Biochemist: The target is a Lin1244/Lin1753 domain-containing protein from Flavobacteriaceae, with this sequence: MNKVMKHWFKHDFYTCNDHKMQKLDFKHPVVGYGIFFKVIELLYQNNGKLEYDLDFISFAISYDKDVINSVLNDFDLFTIQDEVLSNKRVLESIKEITEKSEKARASANRRYGN

The starting minibinder is: SEEEEEEEETERGLRLFQELYDLGVELAESEDPEERRAILDKMEEIVEEVLEMPNFRGLIAFLLSEIILEIEDLSEEEEDRLFEMHDELANYQ

Folding the sequences together gives this model.
Amino acid sequence: MNKVMKHWFKHDFYTCNDHKMQKLDFKHPVVGYGIFFKVIELLYQNNGKLEYDLDFISFAISYDKDVINSVLNDFDLFTIQDEVLSNKRVLESIKEITEKSEKARASANRRYGN
Amino acid sequence: SEEEEEEEETERGLRLFQELYDLGVELAESEDPEERRAILDKMEEIVEEVLEMPNFRGLIAFLLSEIILEIEDLSEEEEDRLFEMHDELANYQ
């Protein structure tokens, strides 16, 4: 079996070929990607969940809150439930990277008698 | 102006994100251990630059976590280097 490059990055929100990201860029040219990625930044720093508070988010990332709210709600890129903002991909990544890190630590402990 | 400086910082941060993404693709495609080592060296240069960019540390850490999770053939050394880069950004302070 040939080693095959993993191409799922192409259909994720990282590239301009993703349909949701293309719609975002069409509606909010120039600023849409910036807002998206800065919100991803905030989510990752807050363990994947953040209070849905447009005043705070607008202050934190320095963009207009009406444009932010459009990015958060209009493109199926984020989840807002019970006033908690999240992103499915960020949550999955945090869970999986934490599990992978814990398994590596546990395996090392068994090798050295801990 | 402050507005121009913030826009330049954002543009720079997104360029570094794209560069790291492209390096991740190159790493996944490479079968040459020396080439892979050079790619990781370039990733570390990006990470060192991002340490001075508090508004992009989490974003770059997120991308590193995706690289670690999605590339199936990482050697133990490669994985350790990528985890170190990730943890440096995710746990900065």

Structural biologist: Every structure and every effect on binding here is a computed prediction, not a measurement.

Biochemist: Would Val25Gln, in the binder's first helix, disrupt binding?

Structural biologist: No, predicted binding looks undisturbed. Valine only grazes the target's Phe9, while the longer, polar glutamine rests against its Trp8. That brings no clear advantage, so the starting sequence remains the working design.

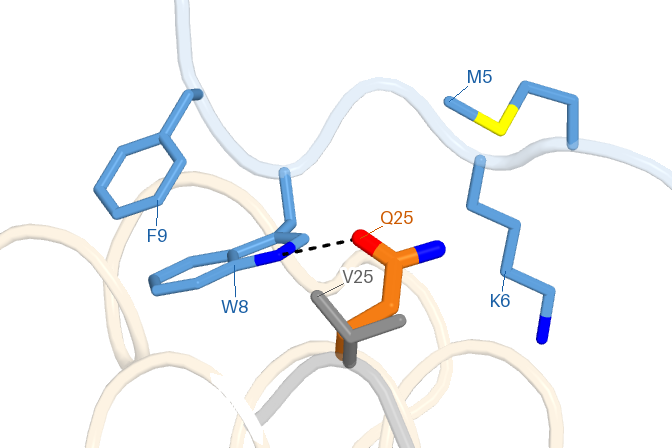
Val25Gln near target Met5, Lys6, Trp8 and Phe9, with the old side chain gray, the new one orange and target residues blue. In every panel, a dashed line is a polar contact in that particular model; the discussion ignores those that don't recur across predictions.

Biochemist: What happens with Tyr21Gly, in the same helix?

Structural biologist: Predicted binding stays put. Tyrosine lies against target Phe9 and hydrogen-bonds to the backbone of Phe9 and Lys10, whereas glycine makes no lasting contact. The contacts don't explain why that loss is tolerated. Tyr21 stays.

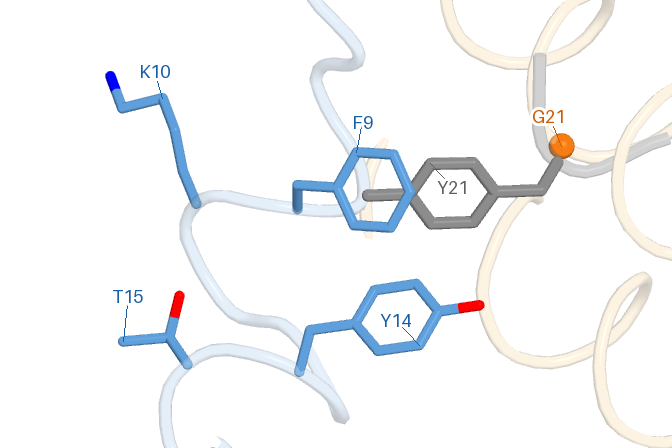
Tyr21Gly beside target Phe9, Lys10, Tyr14 and Thr15.

Biochemist: Does Leu59Gln, in the third helix, make a stronger binder or a weaker one?

Structural biologist: A far weaker one, by prediction. Leucine sits against target Phe37 and Ile40, and its backbone hydrogen-bonds to Glu41. With glutamine, the binder can't be placed reliably. A polar amide probably suits that greasy patch poorly, and the change is dropped.

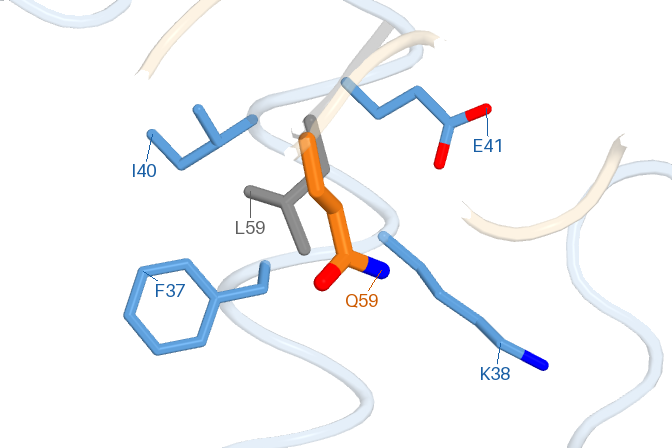
Leu59Gln with target Phe37, Lys38, Ile40 and Glu41.

Biochemist: True or false: Glu6Arg together with Phe83Leu would favor binding.

Structural biologist: True in the prediction, and both enter the working design. Position 6, in the first helix, only brushes target Ser62 either way. In the fourth helix, Phe83 contacts target Ile97, Lys100 and Ser101, and the smaller leucine gives up Lys100. Binder Leu69 now reaches that lysine and binder His86 meets target Ile97, though binder Ser65 loses its hydrogen bond to target Ser93. This step can't assign credit to either change.

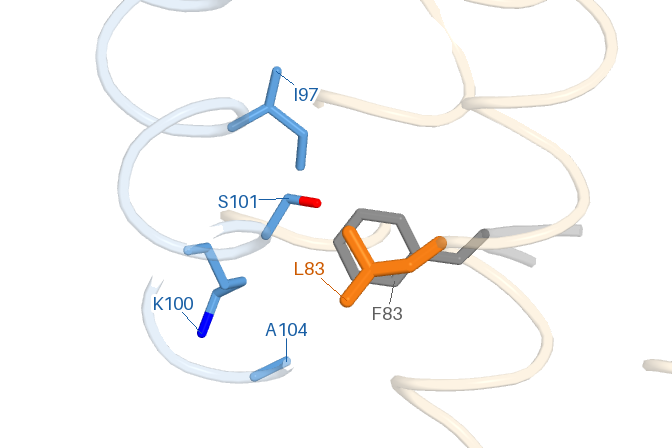
Phe83Leu among target Ile97, Lys100, Ser101 and Ala104.

Biochemist: Judge Phe17Val, in the first helix: does binding drop?

Structural biologist: Yes, predicted binding drops sharply, so Phe17 stays. Its ring nestles against target Phe13 and Tyr14, while valine holds no stable contact. The binder shifts, its Tyr21 leaves target Phe9, and its Leu59 loses the backbone hydrogen bond to target Glu41. Valine seems too short to reach this aromatic cluster.

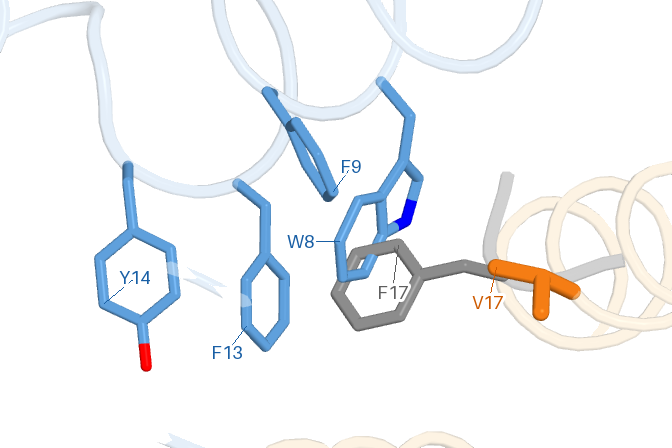
Phe17Val near target Trp8, Phe9, Phe13 and Tyr14.

Biochemist: Would Asn55Gly, in the loop before the third helix, disrupt binding?

Structural biologist: No, it is predicted to enhance binding, and it joins the working design. Both residues merely skim target Lys38 and Glu41, so the contacts don't account for the gain. Glycine may let the loop turn more comfortably.

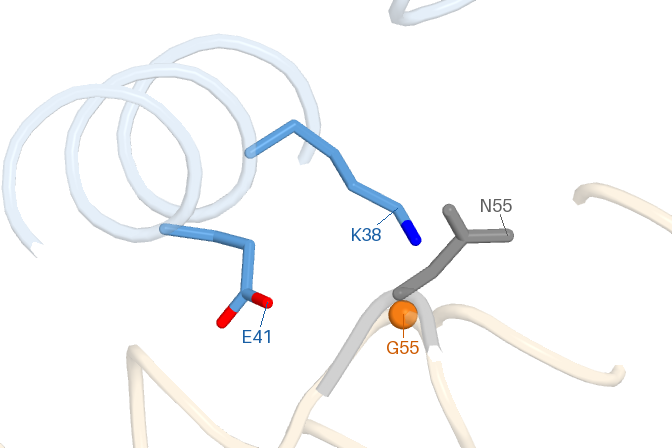
Asn55Gly beside target Lys38 and Glu41.

Biochemist: Suppose Arg6Glu comes with Glu70Gln. What happens to binding?

Structural biologist: It is expected to stay level, and neither is kept. Arg6 hardly reaches target Ser62, while the restored glutamate forms a salt bridge with target Lys38. In the third helix, Gln70 keeps glutamate's contact with target Trp8 and adds Phe9. Even a new salt bridge needn't improve a design.

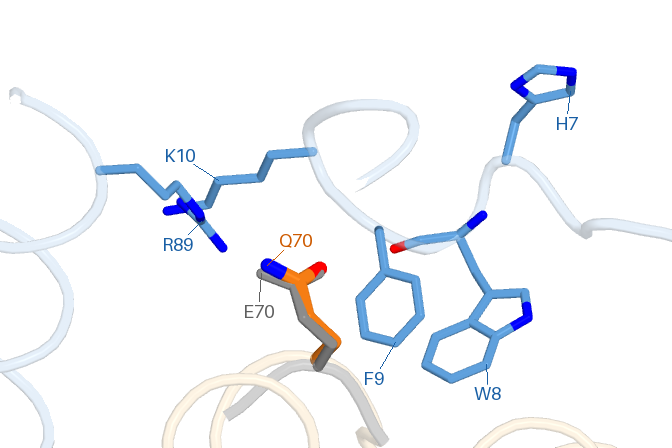
Glu70Gln with target His7, Trp8, Phe9, Lys10 and Arg89.

Biochemist: On the present working design, is Val25Gln stronger or weaker?

Structural biologist: Neither; modelled binding is equivalent, and valine remains. Valine now leans on target Trp8. Glutamine does too, adding hydrogen bonds to Trp8 and the backbone of target Lys6. Those may only repay the cost of taking its amide out of water.

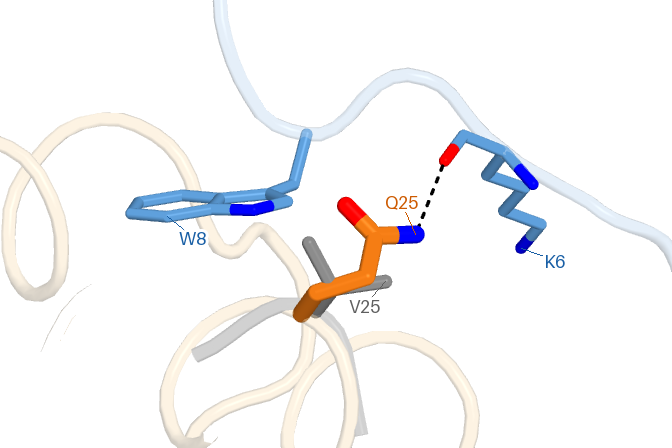
Val25Gln beside target Lys6 and Trp8.

Biochemist: True or false: Glu70Gln alone would favor binding.

Structural biologist: False; predicted binding is unaffected, so Glu70 stays. The neutral amide again adds target Phe9 to the Trp8 contact. Since the outcome is similar with or without Arg6Glu, position 6 seems to matter little, which points to Phe83Leu as the likelier source of the earlier paired gain.

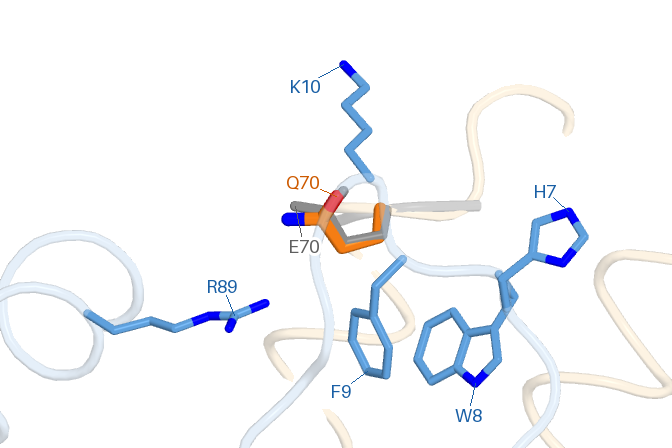
Glu70Gln near target His7, Trp8, Phe9, Lys10 and Arg89.

Biochemist: Does binding drop with His86Leu, in the fourth helix?

Structural biologist: Yes, steeply in the prediction, so histidine is retained. It touches target Tyr44 and Ile97 and hydrogen-bonds to the tyrosine, while leucine keeps only Ile97. Binder Ser65 picks up a hydrogen bond to Tyr44, but binder Phe62 loses target Tyr14. The polar ring apparently engages Tyr44 in a way leucine can't replace.

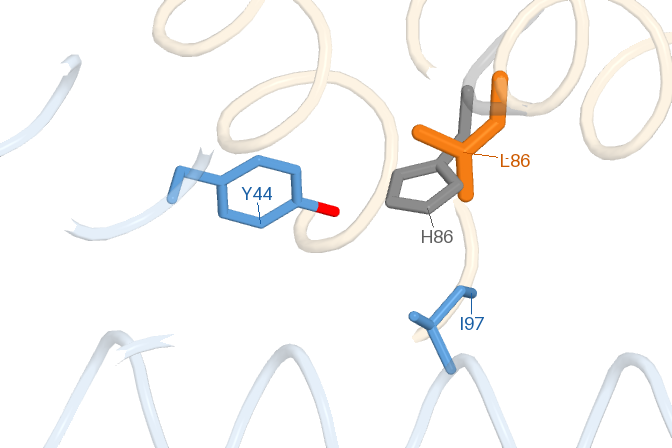
His86Leu with target Tyr44 and Ile97.

Biochemist: Would Glu45Ala, in the second helix, disrupt binding?

Structural biologist: No, computed binding looks unchanged. Neither residue has a persistent target contact, which probably explains the indifference, although binder Val25 slips off target Trp8. The working design keeps glutamate.

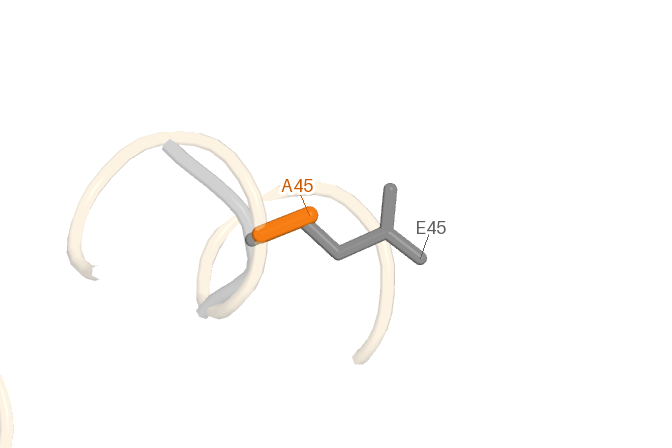
Glu45Ala, with no target residue close enough to draw.

Biochemist: What happens if Leu59Pro goes in?

Structural biologist: Predicted binding increases, and proline is carried forward. It keeps leucine's contacts with target Phe37 and Ile40 and rests against Glu41, though without an amide hydrogen it gives up the backbone bond. Binder Glu7 and Thr10 gain target Val30, with Thr10 also reaching Tyr33, while binder Phe62 loses target Ile40. Proline is still nonpolar, and its rigid ring may steady the start of the third helix.

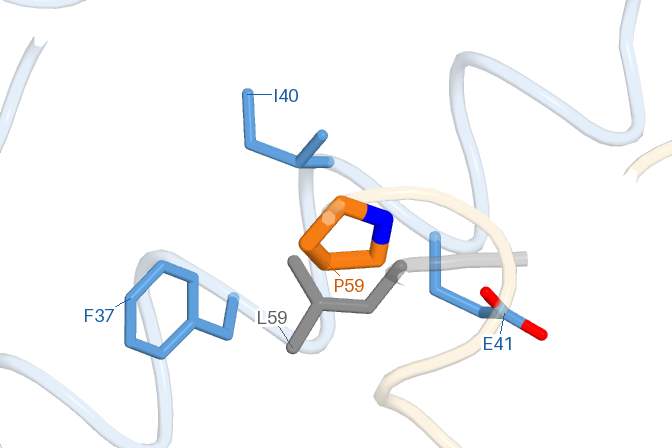
Leu59Pro against target Phe37, Ile40 and Glu41.

Biochemist: Is Ser65Asp, further along that helix, a stronger binder or a weaker one?

Structural biologist: A weaker one, as modelled, so serine stays. Serine touches target Ile97, and aspartate adds Ser93 and a hydrogen bond to Tyr44. But binder His86 and Ala90 lose their packing against that tyrosine, and binder Ile71 leaves target Trp8. A larger, charged group may unsettle its neighbors here.

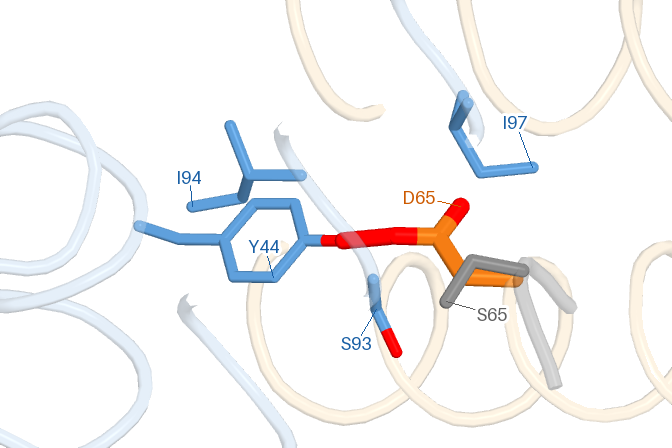
Ser65Asp among target Tyr44, Ser93, Ile94 and Ile97.

Biochemist: True or false: Gly24Leu with Pro59Phe would favor binding.

Structural biologist: False; the pair is predicted to disfavor it and is discarded. Position 24, in the first helix, only grazes target Trp8 either way. Phe59 keeps target Phe37 and Ile40 but trades Glu41 for Phe36. Binder Thr10 gains target Phe37, binder Phe62 regains Ile40, and binder Ser65 hydrogen-bonds to target Tyr44, which binder Ala90 loses. Phenylalanine may be too bulky, but the two changes aren't separated.

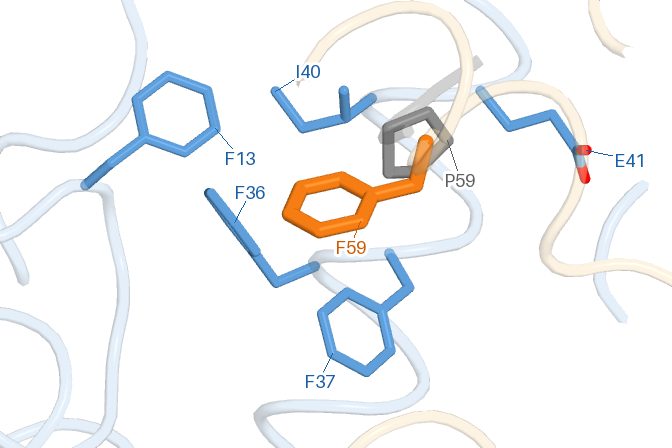
Pro59Phe with target Phe13, Phe36, Phe37, Ile40 and Glu41.

Biochemist: Judge Thr10Ile plus Ala28Met, both in the first helix: does binding drop?

Structural biologist: No, it holds steady in the prediction, and neither is adopted. Isoleucine, branched like threonine, meets the same target residues, Val30, Tyr33 and Gly34. Met28 swaps alanine's contact with target Trp8 for a hydrogen bond from its own backbone to target Lys3, and binder Ile71 also loses Trp8.

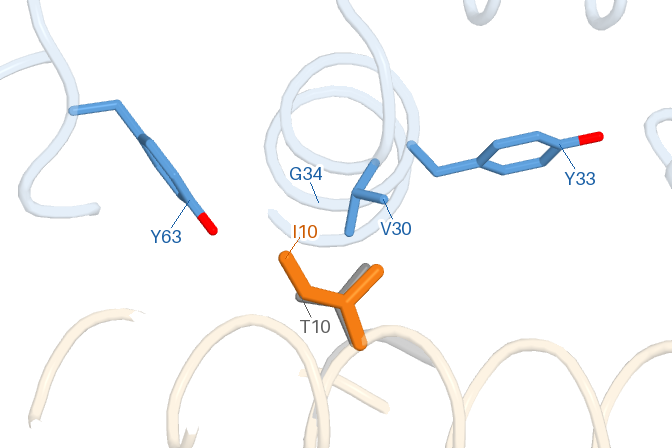
Thr10Ile near target Val30, Tyr33, Gly34 and Tyr63.

Biochemist: Would Leu63Tyr, in the binder's third helix, disrupt binding?

Structural biologist: Yes, predicted binding is badly disrupted, so leucine remains. Both residues lie against target Phe13. Binder Gly55 gains a backbone hydrogen bond to target Glu41, and binder Thr10 loses target Gly34, which hardly explains so large a fall. Perhaps the site lacks room for the ring and its hydroxyl.

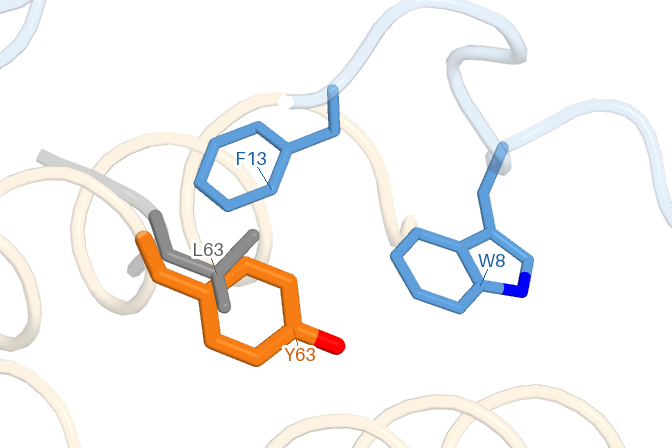
Leu63Tyr beside target Trp8 and Phe13.

Biochemist: What happens with Arg57Lys, at the start of that helix?

Structural biologist: Modelled binding stays where it is, and arginine is kept. Its backbone hydrogen-bonds to target Glu41, which lysine scarcely touches. Meanwhile binder Tyr21 gains target Phe9, and binder Gln93 gains target Gln45. The charge is preserved, and these small shifts may cancel.

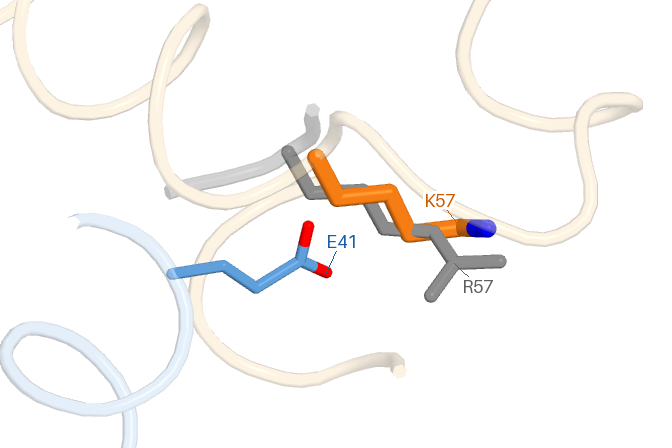
Arg57Lys beside target Glu41.

Biochemist: Which design comes out best overall?

Structural biologist: The one carrying Glu6Arg, Asn55Gly, Leu59Pro and Phe83Leu. It is predicted to bind far better than the start, with a confidently modelled interface. Its sequence is: SEEEEREEETERGLRLFQELYDLGVELAESEDPEERRAILDKMEEIVEEVLEMPGFRGPIAFLLSEIILEIEDLSEEEEDRLLEMHDELANYQ

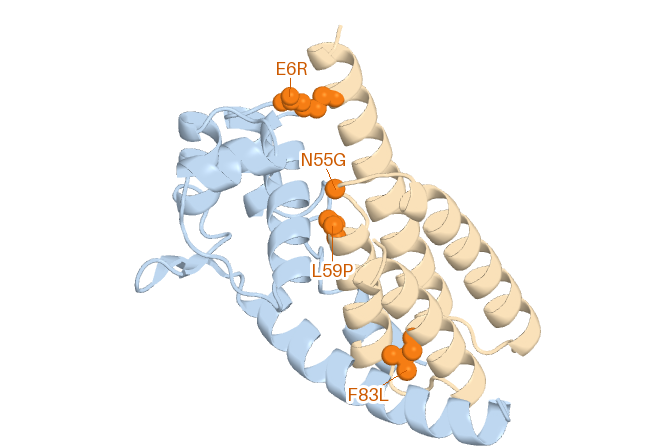
The whole final complex, with the target pale blue, the binder pale orange and side chains that differ from the start as orange spheres.

Biochemist: So what does this target want from a binder?

Structural biologist: The predictions favor well-fitted nonpolar side chains over the target's Phe13, Phe37 and Ile40. On the binder, that means an aromatic ring at 17, leucine at 63 and compact proline at 59, with glycine at 55 in the preceding loop. Against target Tyr44 and Ile97, they favor hydrogen-bonding histidine at 86, small serine at 65 and probably leucine at 83.

In the final model, binder Phe62 also spans target Phe13, Tyr14 and Tyr44, while binder Glu66 and Glu79 form salt bridges with target Arg89 and Lys100 respectively, though no step tests those positions.

The predictions argue against shrinking binder position 17 to valine, or placing glutamine at 59, tyrosine at 63, aspartate at 65 or leucine at 86. Extra bulk at 59 is also suspect. Added contacts from positions 25 and 70 around target Trp8 bring no predicted gain, so fit at the hydrophobic center appears to matter more than extra contacts at the edge.